The site on this bacterial restriction endonuclease mixes nonpolar side chains with charged ones, spread across helices and loops. A binder, here a helical minibinder of 81 residues, has to fit that uneven surface while competing with water for its polar groups. All structures and outcomes described here are model predictions rather than experimental results.

Target sequence: MNNFQREGAISNTQVGRDFELRAQKILAGHGLELNLNHKVPCGLGNLKKNHAFDLGSDNPRIIVECKTQTWTSGGNIPSAKMKNWAEAMFYFHMAPPDYRKIFFAERSHRMGYKESLLSYFRRTQAHMIPYDVEFWELDRDSDALVRPEDQI

Starting binder: MKTIREKYEEVKRQSTVRDPGALAKLARLFELLEMSKNGDAASADEVHSEIMELLLKLGKYPGARSLLRAYEKALREEEAQ

Computed backbone of the complex, before any changes:
């Protein structure tokens, strides 16, 4: 089982924050200097409210959602976590349209299957995903990014 | 230049999705868009929460991707103005 749940010594909040910092450093290595917890007014017309994206910048306009969710230890669909990913897509829809949108996810496979959790999400929830979202997938073991066209 | 109502009617007319629940959710999404643009809405929190729930629920209907794409297009056109 290569996708075991993390040890219980680190909270899910700490795991998420550590991944955000890792994503920040990787994106900086690609020339994208981004701030943690970047607030952008999201919404329609006069009904806007600040949303805190995991990373972002206003100049250039870039927003990032970072996700570390993995398959369950039994290899089942993590449905509550997929709702969390769909909610990130909602905020991408509600952000000013000229923001570059990056969904930065940890690559996670279940035993015996080639399809990653990200690929599963993109296939099953394509209807929720704005057309201009970039998917950056990090392979934790190699610390290497998977290009969007190679994400299966 | 089409109004938000005209955009909705075109999407509905061209839709292959016939489920009344899906079409009702689409109608409500466009209504909330119009209310938001016209300044008729009560609060951002309530409107945003309703939009998010409608999008999640609409996505569960077979074939709803085309409806969501059409709504996304309308959103972006209205925000670009």
């Amino acid at each position: 089982m290569n996708n075991f749940q993390r040890e219980g010594a680190i909270s899910n909040t700490q795991v998420g924050r550590d991944f955000e910092l890792r994503a920040q450093k990787i994106l900086a290595g690609h020339g994208l200097e981004l701030n943690l917890n970047h607030k952008v007014p999201c919404g329609l017309g006069n009904l806007k409210k600040n949303h805190a994206f995991d990373l972002g910048s206003d100049n250039p306009r870039i927003i990032v959602e970072c996700k570390t969710q993995t398959w369950t230890s039994g290899g089942n669909i993590p449905s509550a976590k997929m709702k969390n990913w769909a909610e990130a897509m909602f905020y991408f829809h509600m952000a000013p349209p000229d923001y570059r949108k990056i969904f930065f996810a940890e690559r996670s496979h279940r035993m015996g299957y080639k399809e990653s959790l990200l690929s599963y999400f993109r296939r099953t929830q394509a209807h929720m995903i704005p057309y201009d979202v970039e998917f950056w997938e990090l392979d934790r073991d190699s610390d290497a990014l998977v290009r969007p066209e190679d994400q299966i | 230049m089409k109004t938000i109502r005209e955009k909705y009617e075109e999407v509905k007319r061209q839709s292959t999705v016939r489920d009344p629940g899906a079409l009702a959710k689409l109608a409500r999404l466009f209504e909330l868009l119009e209310m938001s643009k016209n300044g008729d809405a009560a609060s951002a929190d309530e409107v945003h929460s309703e939009i998010m729930e409608l999008l999640l629920k609409l996505g569960k209907y077979p074939g709803a991707r085309s409806l969501l794409r059409a709504y996304e297009k309308a959103l972006r056109e209205e925000e670009a103005q």

Each variant is compared with the template, the best design up to that point. Substitutions are always in the binder.

## Variant 1: L68->E

L68->E, in helix 4, brings a large predicted loss. The leucine rests against target H127, whereas the glutamate variant cannot be placed reliably on the target. The cost of burying a charge is a plausible cause, and L68 stays.

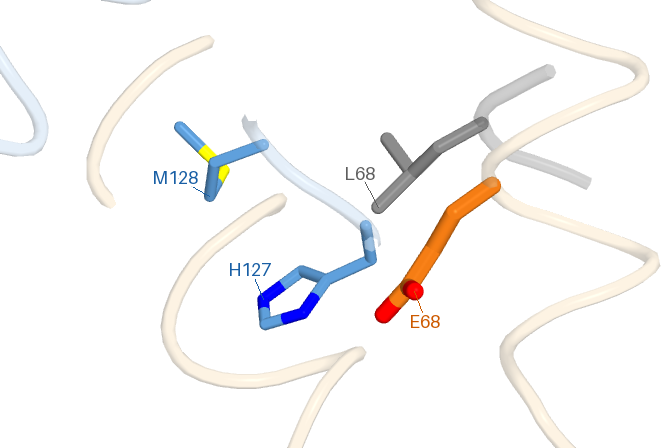
L68->E beside target H127 and M128, with the old side chain gray, the new one orange and target residues blue. Each close-up shows one of several predicted models, with close polar atoms joined by dashes; some don't hold up in repeat predictions, and the text doesn't count them.

## Variant 2: S36->W

With S36->W in helix 2, the design is expected to be a much weaker binder. The small serine sits against target loop residues L44 and L47. Tryptophan probably needs more room than this spot offers, although the variant's placement is too uncertain to show its contacts. The template keeps serine.

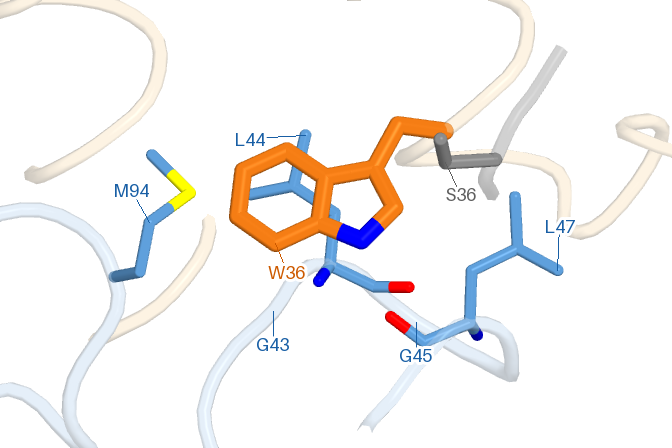
S36->W laid onto the template's pose, near target L44, L47 and M94.

## Variant 3: M52->F

The modelled interaction gets much stronger with M52->F in helix 3. Methionine touches target E87 and F90; phenylalanine keeps both and also reaches K83, A86 and M128. Elsewhere, binder E79 loses contact with target L44. A less flexible hydrophobic side chain may suit this helical surface better. This variant becomes the template.

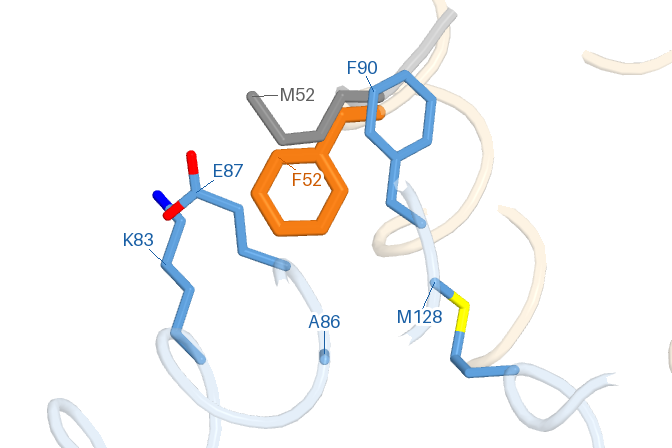
M52->F among target K83, A86, E87, F90 and M128.

## Variant 4: E53->W

E53->W, next along helix 3, leaves predicted binding about the same. A salt bridge to target K83 disappears, and tryptophan finds no consistent partner. Other contacts shift both ways, with binder I51 gaining target L44 and binder L55 losing target F90. The bridge appears dispensable, but the substitution is not adopted.

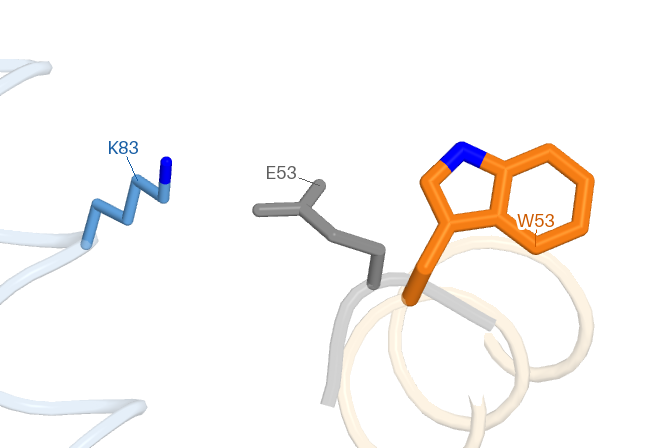
E53->W next to target K83.

## Variant 5: E79->R

Reversing a charge in helix 4 with E79->R makes little predicted difference. Glutamate forms a salt bridge with target K48, hydrogen bonds to the G45 backbone and touches P97. Arginine instead lies against target L44, H93 and M94, bonding to the backbones of H93 and A95, while binder R76 loses its bridge to target D132. The exchanges may roughly cancel, and E79 stays.

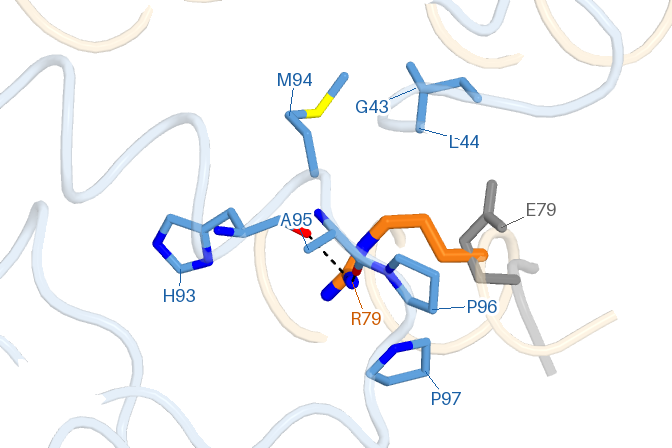
E79->R with target L44, H93, M94, A95 and P97.

## Variant 6: N38->T

The modelled interaction is essentially unchanged by N38->T in helix 2. Both side chains only graze target N46, which suggests a peripheral position. Binder L33 and A41 lose their respective contacts with target L44 and L47 at no evident cost. The template retains N38.

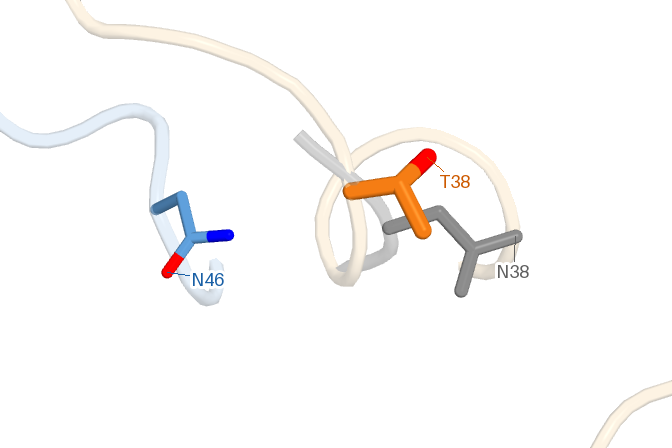
N38->T beside target N46.

## Variant 7: S36->Y

S36->Y produces a large predicted loss. Tyrosine still touches target L44 and L47 and adds M94, but the template's backbone hydrogen bond from this position to target N46 is gone. Binder H48 also loses its bond to the target L47 backbone, and binder L33 leaves target L44. As with tryptophan, bulk seems to disturb the close fit against the loop, so S36 remains.

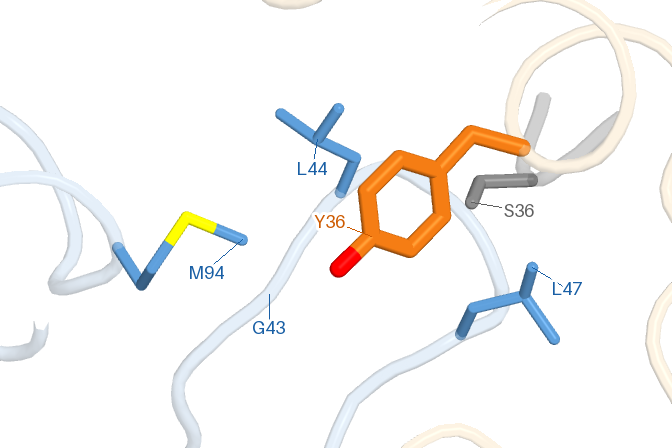
S36->Y near target G43, L44, L47 and M94.

## Variant 8: H48->S

The variant carrying H48->S in helix 3 is expected to be a weaker binder. Histidine contacts target G43 and F90 and hydrogen bonds to the L47 backbone. Serine keeps only the F90 contact, presumably being too short to span the gap to the loop. The template keeps histidine.

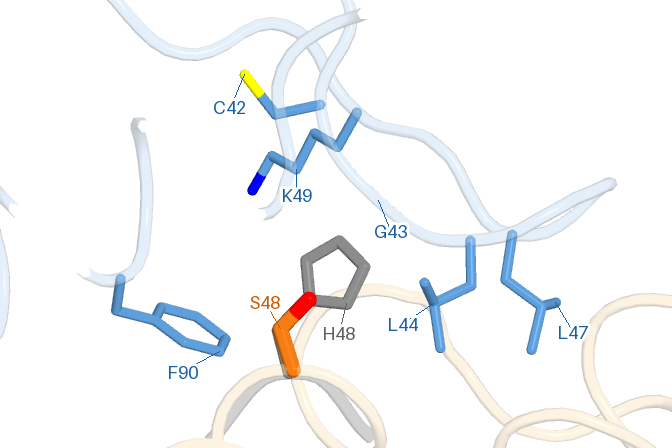
H48->S with target G43, L47, F90 and neighbouring residues.

## Variant 9: L68->V

L68->V gives a predicted gain. Valine touches target H127 just as leucine does, so the explanation may lie nearby: binder R65 gains a hydrogen bond to the target T124 backbone, and binder R69 now meets target H127. Farther away, binder H48 gains target M94, while binder R76 loses target Y131 and binder E79 loses its bridge to target K48. A shorter side chain that is still nonpolar may let helix 4 settle differently. V68 joins F52 in the template.

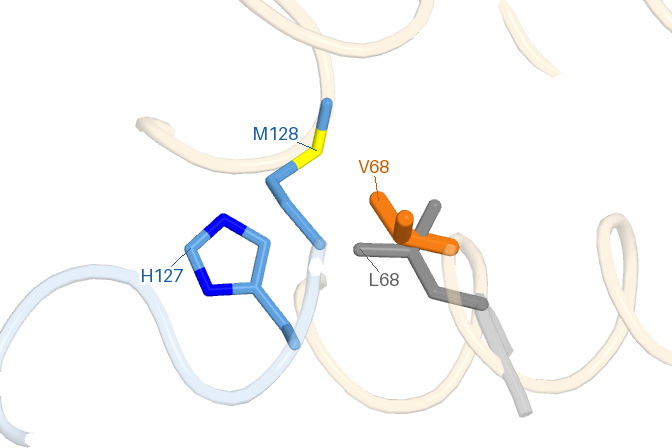
L68->V beside target H127 and M128.

## Variant 10: H48->D

With H48->D, the modelled interaction gets much weaker. Aspartate keeps the contacts with target F90 and M94 but, like serine, lacks the bond to the L47 backbone. Binder S36 also loses touch with target L47. A negative charge among nonpolar neighbours probably adds to the cost of the missing bond, and H48 stays.

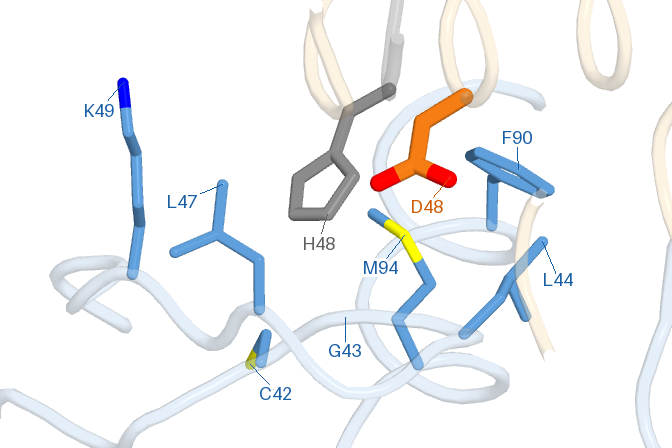
H48->D with target L47, F90, M94 and neighbouring residues.

## Variant 11: E78->R

E78->R, in helix 4, is predicted to be about neutral. Glutamate hardly reaches target L44, whereas arginine lies against it and hydrogen bonds to the backbones of target G43 and M94. Desolvating and ordering a long side chain may offset those bonds. The template is unchanged.

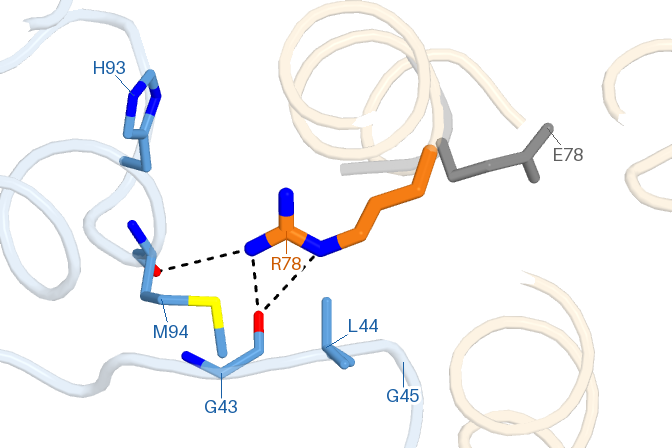
E78->R near target G43, L44 and M94.

## Variant 12: L55->Y

A large predicted loss follows from L55->Y in helix 3. Leucine packs against target F90 and M128. Tyrosine keeps both and adds packing and a hydrogen bond with target H93, plus a bond from its backbone to target H127. However, binder L33, H48 and R65 lose their respective contacts with target L44, M94 and T124. The larger ring may shift the rest of the interface out of position, and L55 is retained.

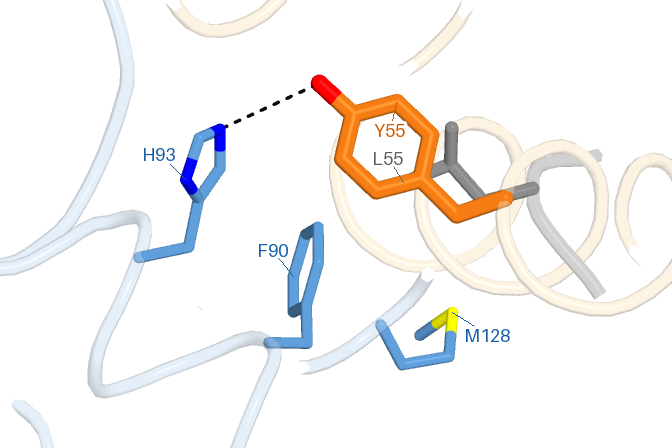
L55->Y among target F90, H93 and M128.

## Variant 13: F52->L

The F52->L variant is expected to bind about as well as the template. Leucine gives up target K83, A86 and M128, touching only E87 and F90, as methionine does in the starting design. Phenylalanine's wider reach therefore does not by itself explain its advantage over methionine; hydrophobicity or shape may matter more. F52 stays.

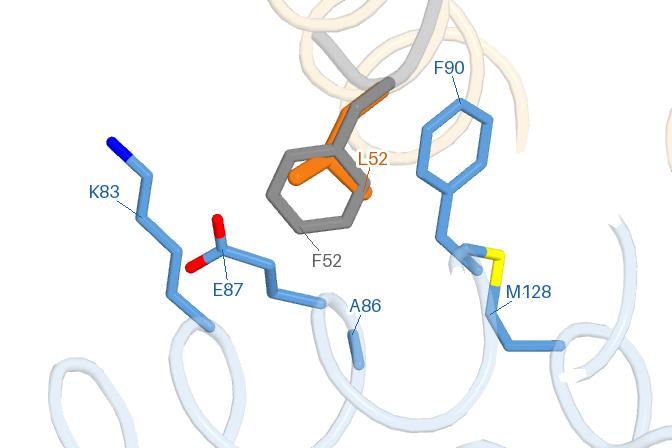
F52->L among target K83, A86, E87, F90 and M128.

## Variant 14: F52->P

F52->P makes the modelled interaction much weaker. Proline touches target A86, E87 and F90 but not K83 or M128, contacts that leucine also does without. The likelier cause is distortion of helix 3, since proline cannot donate a backbone hydrogen bond. Consistent with that, binder L55 loses target F90 and binder L56 gains target A86 and M128. The variant is set aside.

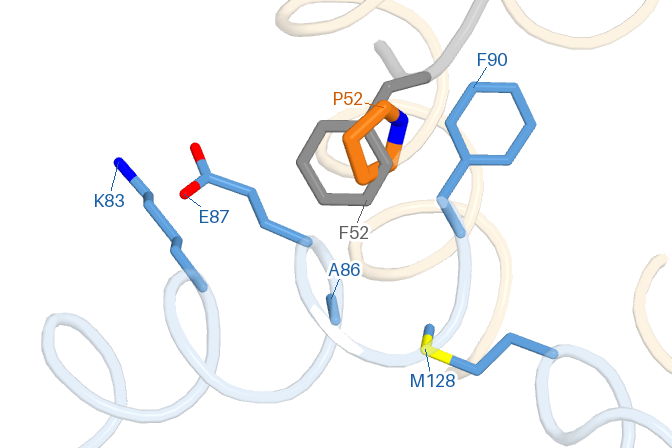
F52->P with target K83, A86, E87, F90 and M128.

## Variant 15: A44->Q

For A44->Q in helix 3, the result is a large predicted loss. Alanine touches only target L47. Glutamine extends along target L47, K48 and K49 and bonds to the backbones of the first two, but binder H48 loses target M94 and binder R69 loses target H127. The longer side chain may prop the binder away, though the contacts do not establish this. Alanine remains.

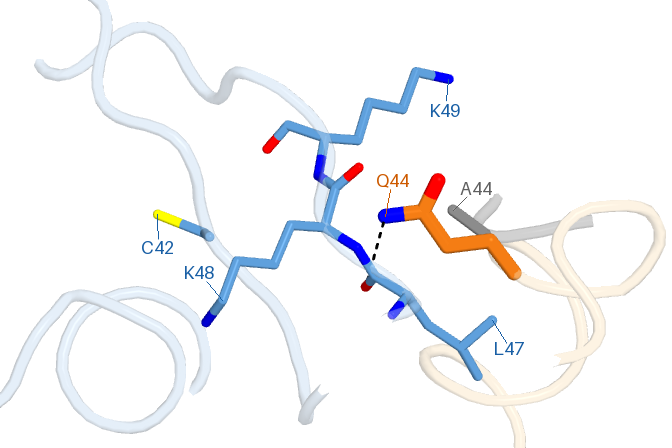
A44->Q near target C42, L47, K48 and K49.

## Variant 16: E72->L

E72->L, in helix 4, is expected to give a stronger binder. Glutamate touches and hydrogen bonds to target H93. Leucine gives up that bond, keeps the packing and adds target M128, while binder S36 loses target L47 and binder H48 loses target F90. Leucine is probably easier to bury here than a carboxylate. This variant becomes the template.

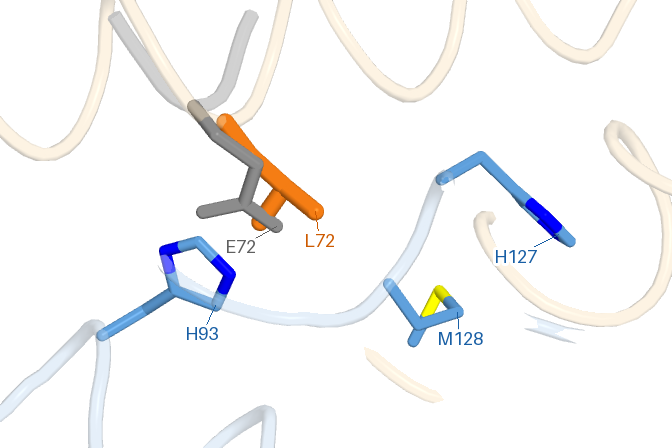
E72->L beside target H93, H127 and M128.

## What the predictions favor

The best design overall carries M52->F + L68->V + E72->L. It shows a large predicted gain over the start, and its interface is modelled with confidence.

Final binder: MKTIREKYEEVKRQSTVRDPGALAKLARLFELLEMSKNGDAASADEVHSEIFELLLKLGKYPGARSLVRAYLKALREEEAQ

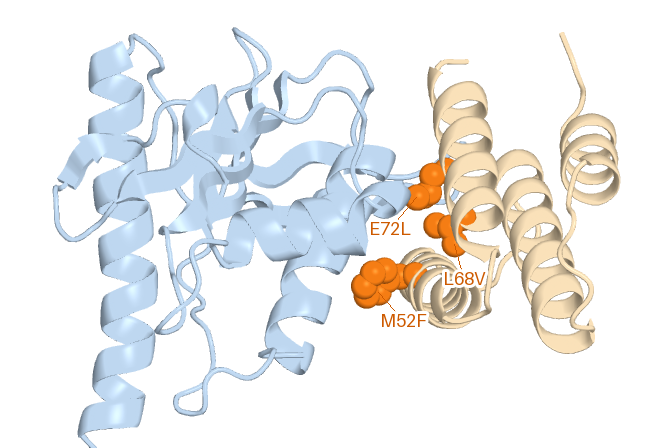
The final complex, with the target pale blue, the binder pale orange and the side chains that differ from the start as orange spheres.

The predictions favor a nonpolar binder face over target F90, H93, H127 and M128. On the binder, that means phenylalanine or leucine at 52, leucine at 55 and 72, and valine at 68. Against the target loop around L44 and L47, they favor small binder side chains, serine at 36 and alanine at 44, together with histidine at 48 to bond to the loop backbone. Binder positions 38, 53, 78 and 79 each tolerate the one alternative tried, without a predicted benefit.

The models argue against bulk at binder positions 36, 44 and 55, negative charge at 48 and 68, shortening the side chain at 48, and proline at 52. Extra hydrogen bonds alone are a poor guide at this site, so a substitution is best judged by how the whole binder sits against both the target's loop and its helices.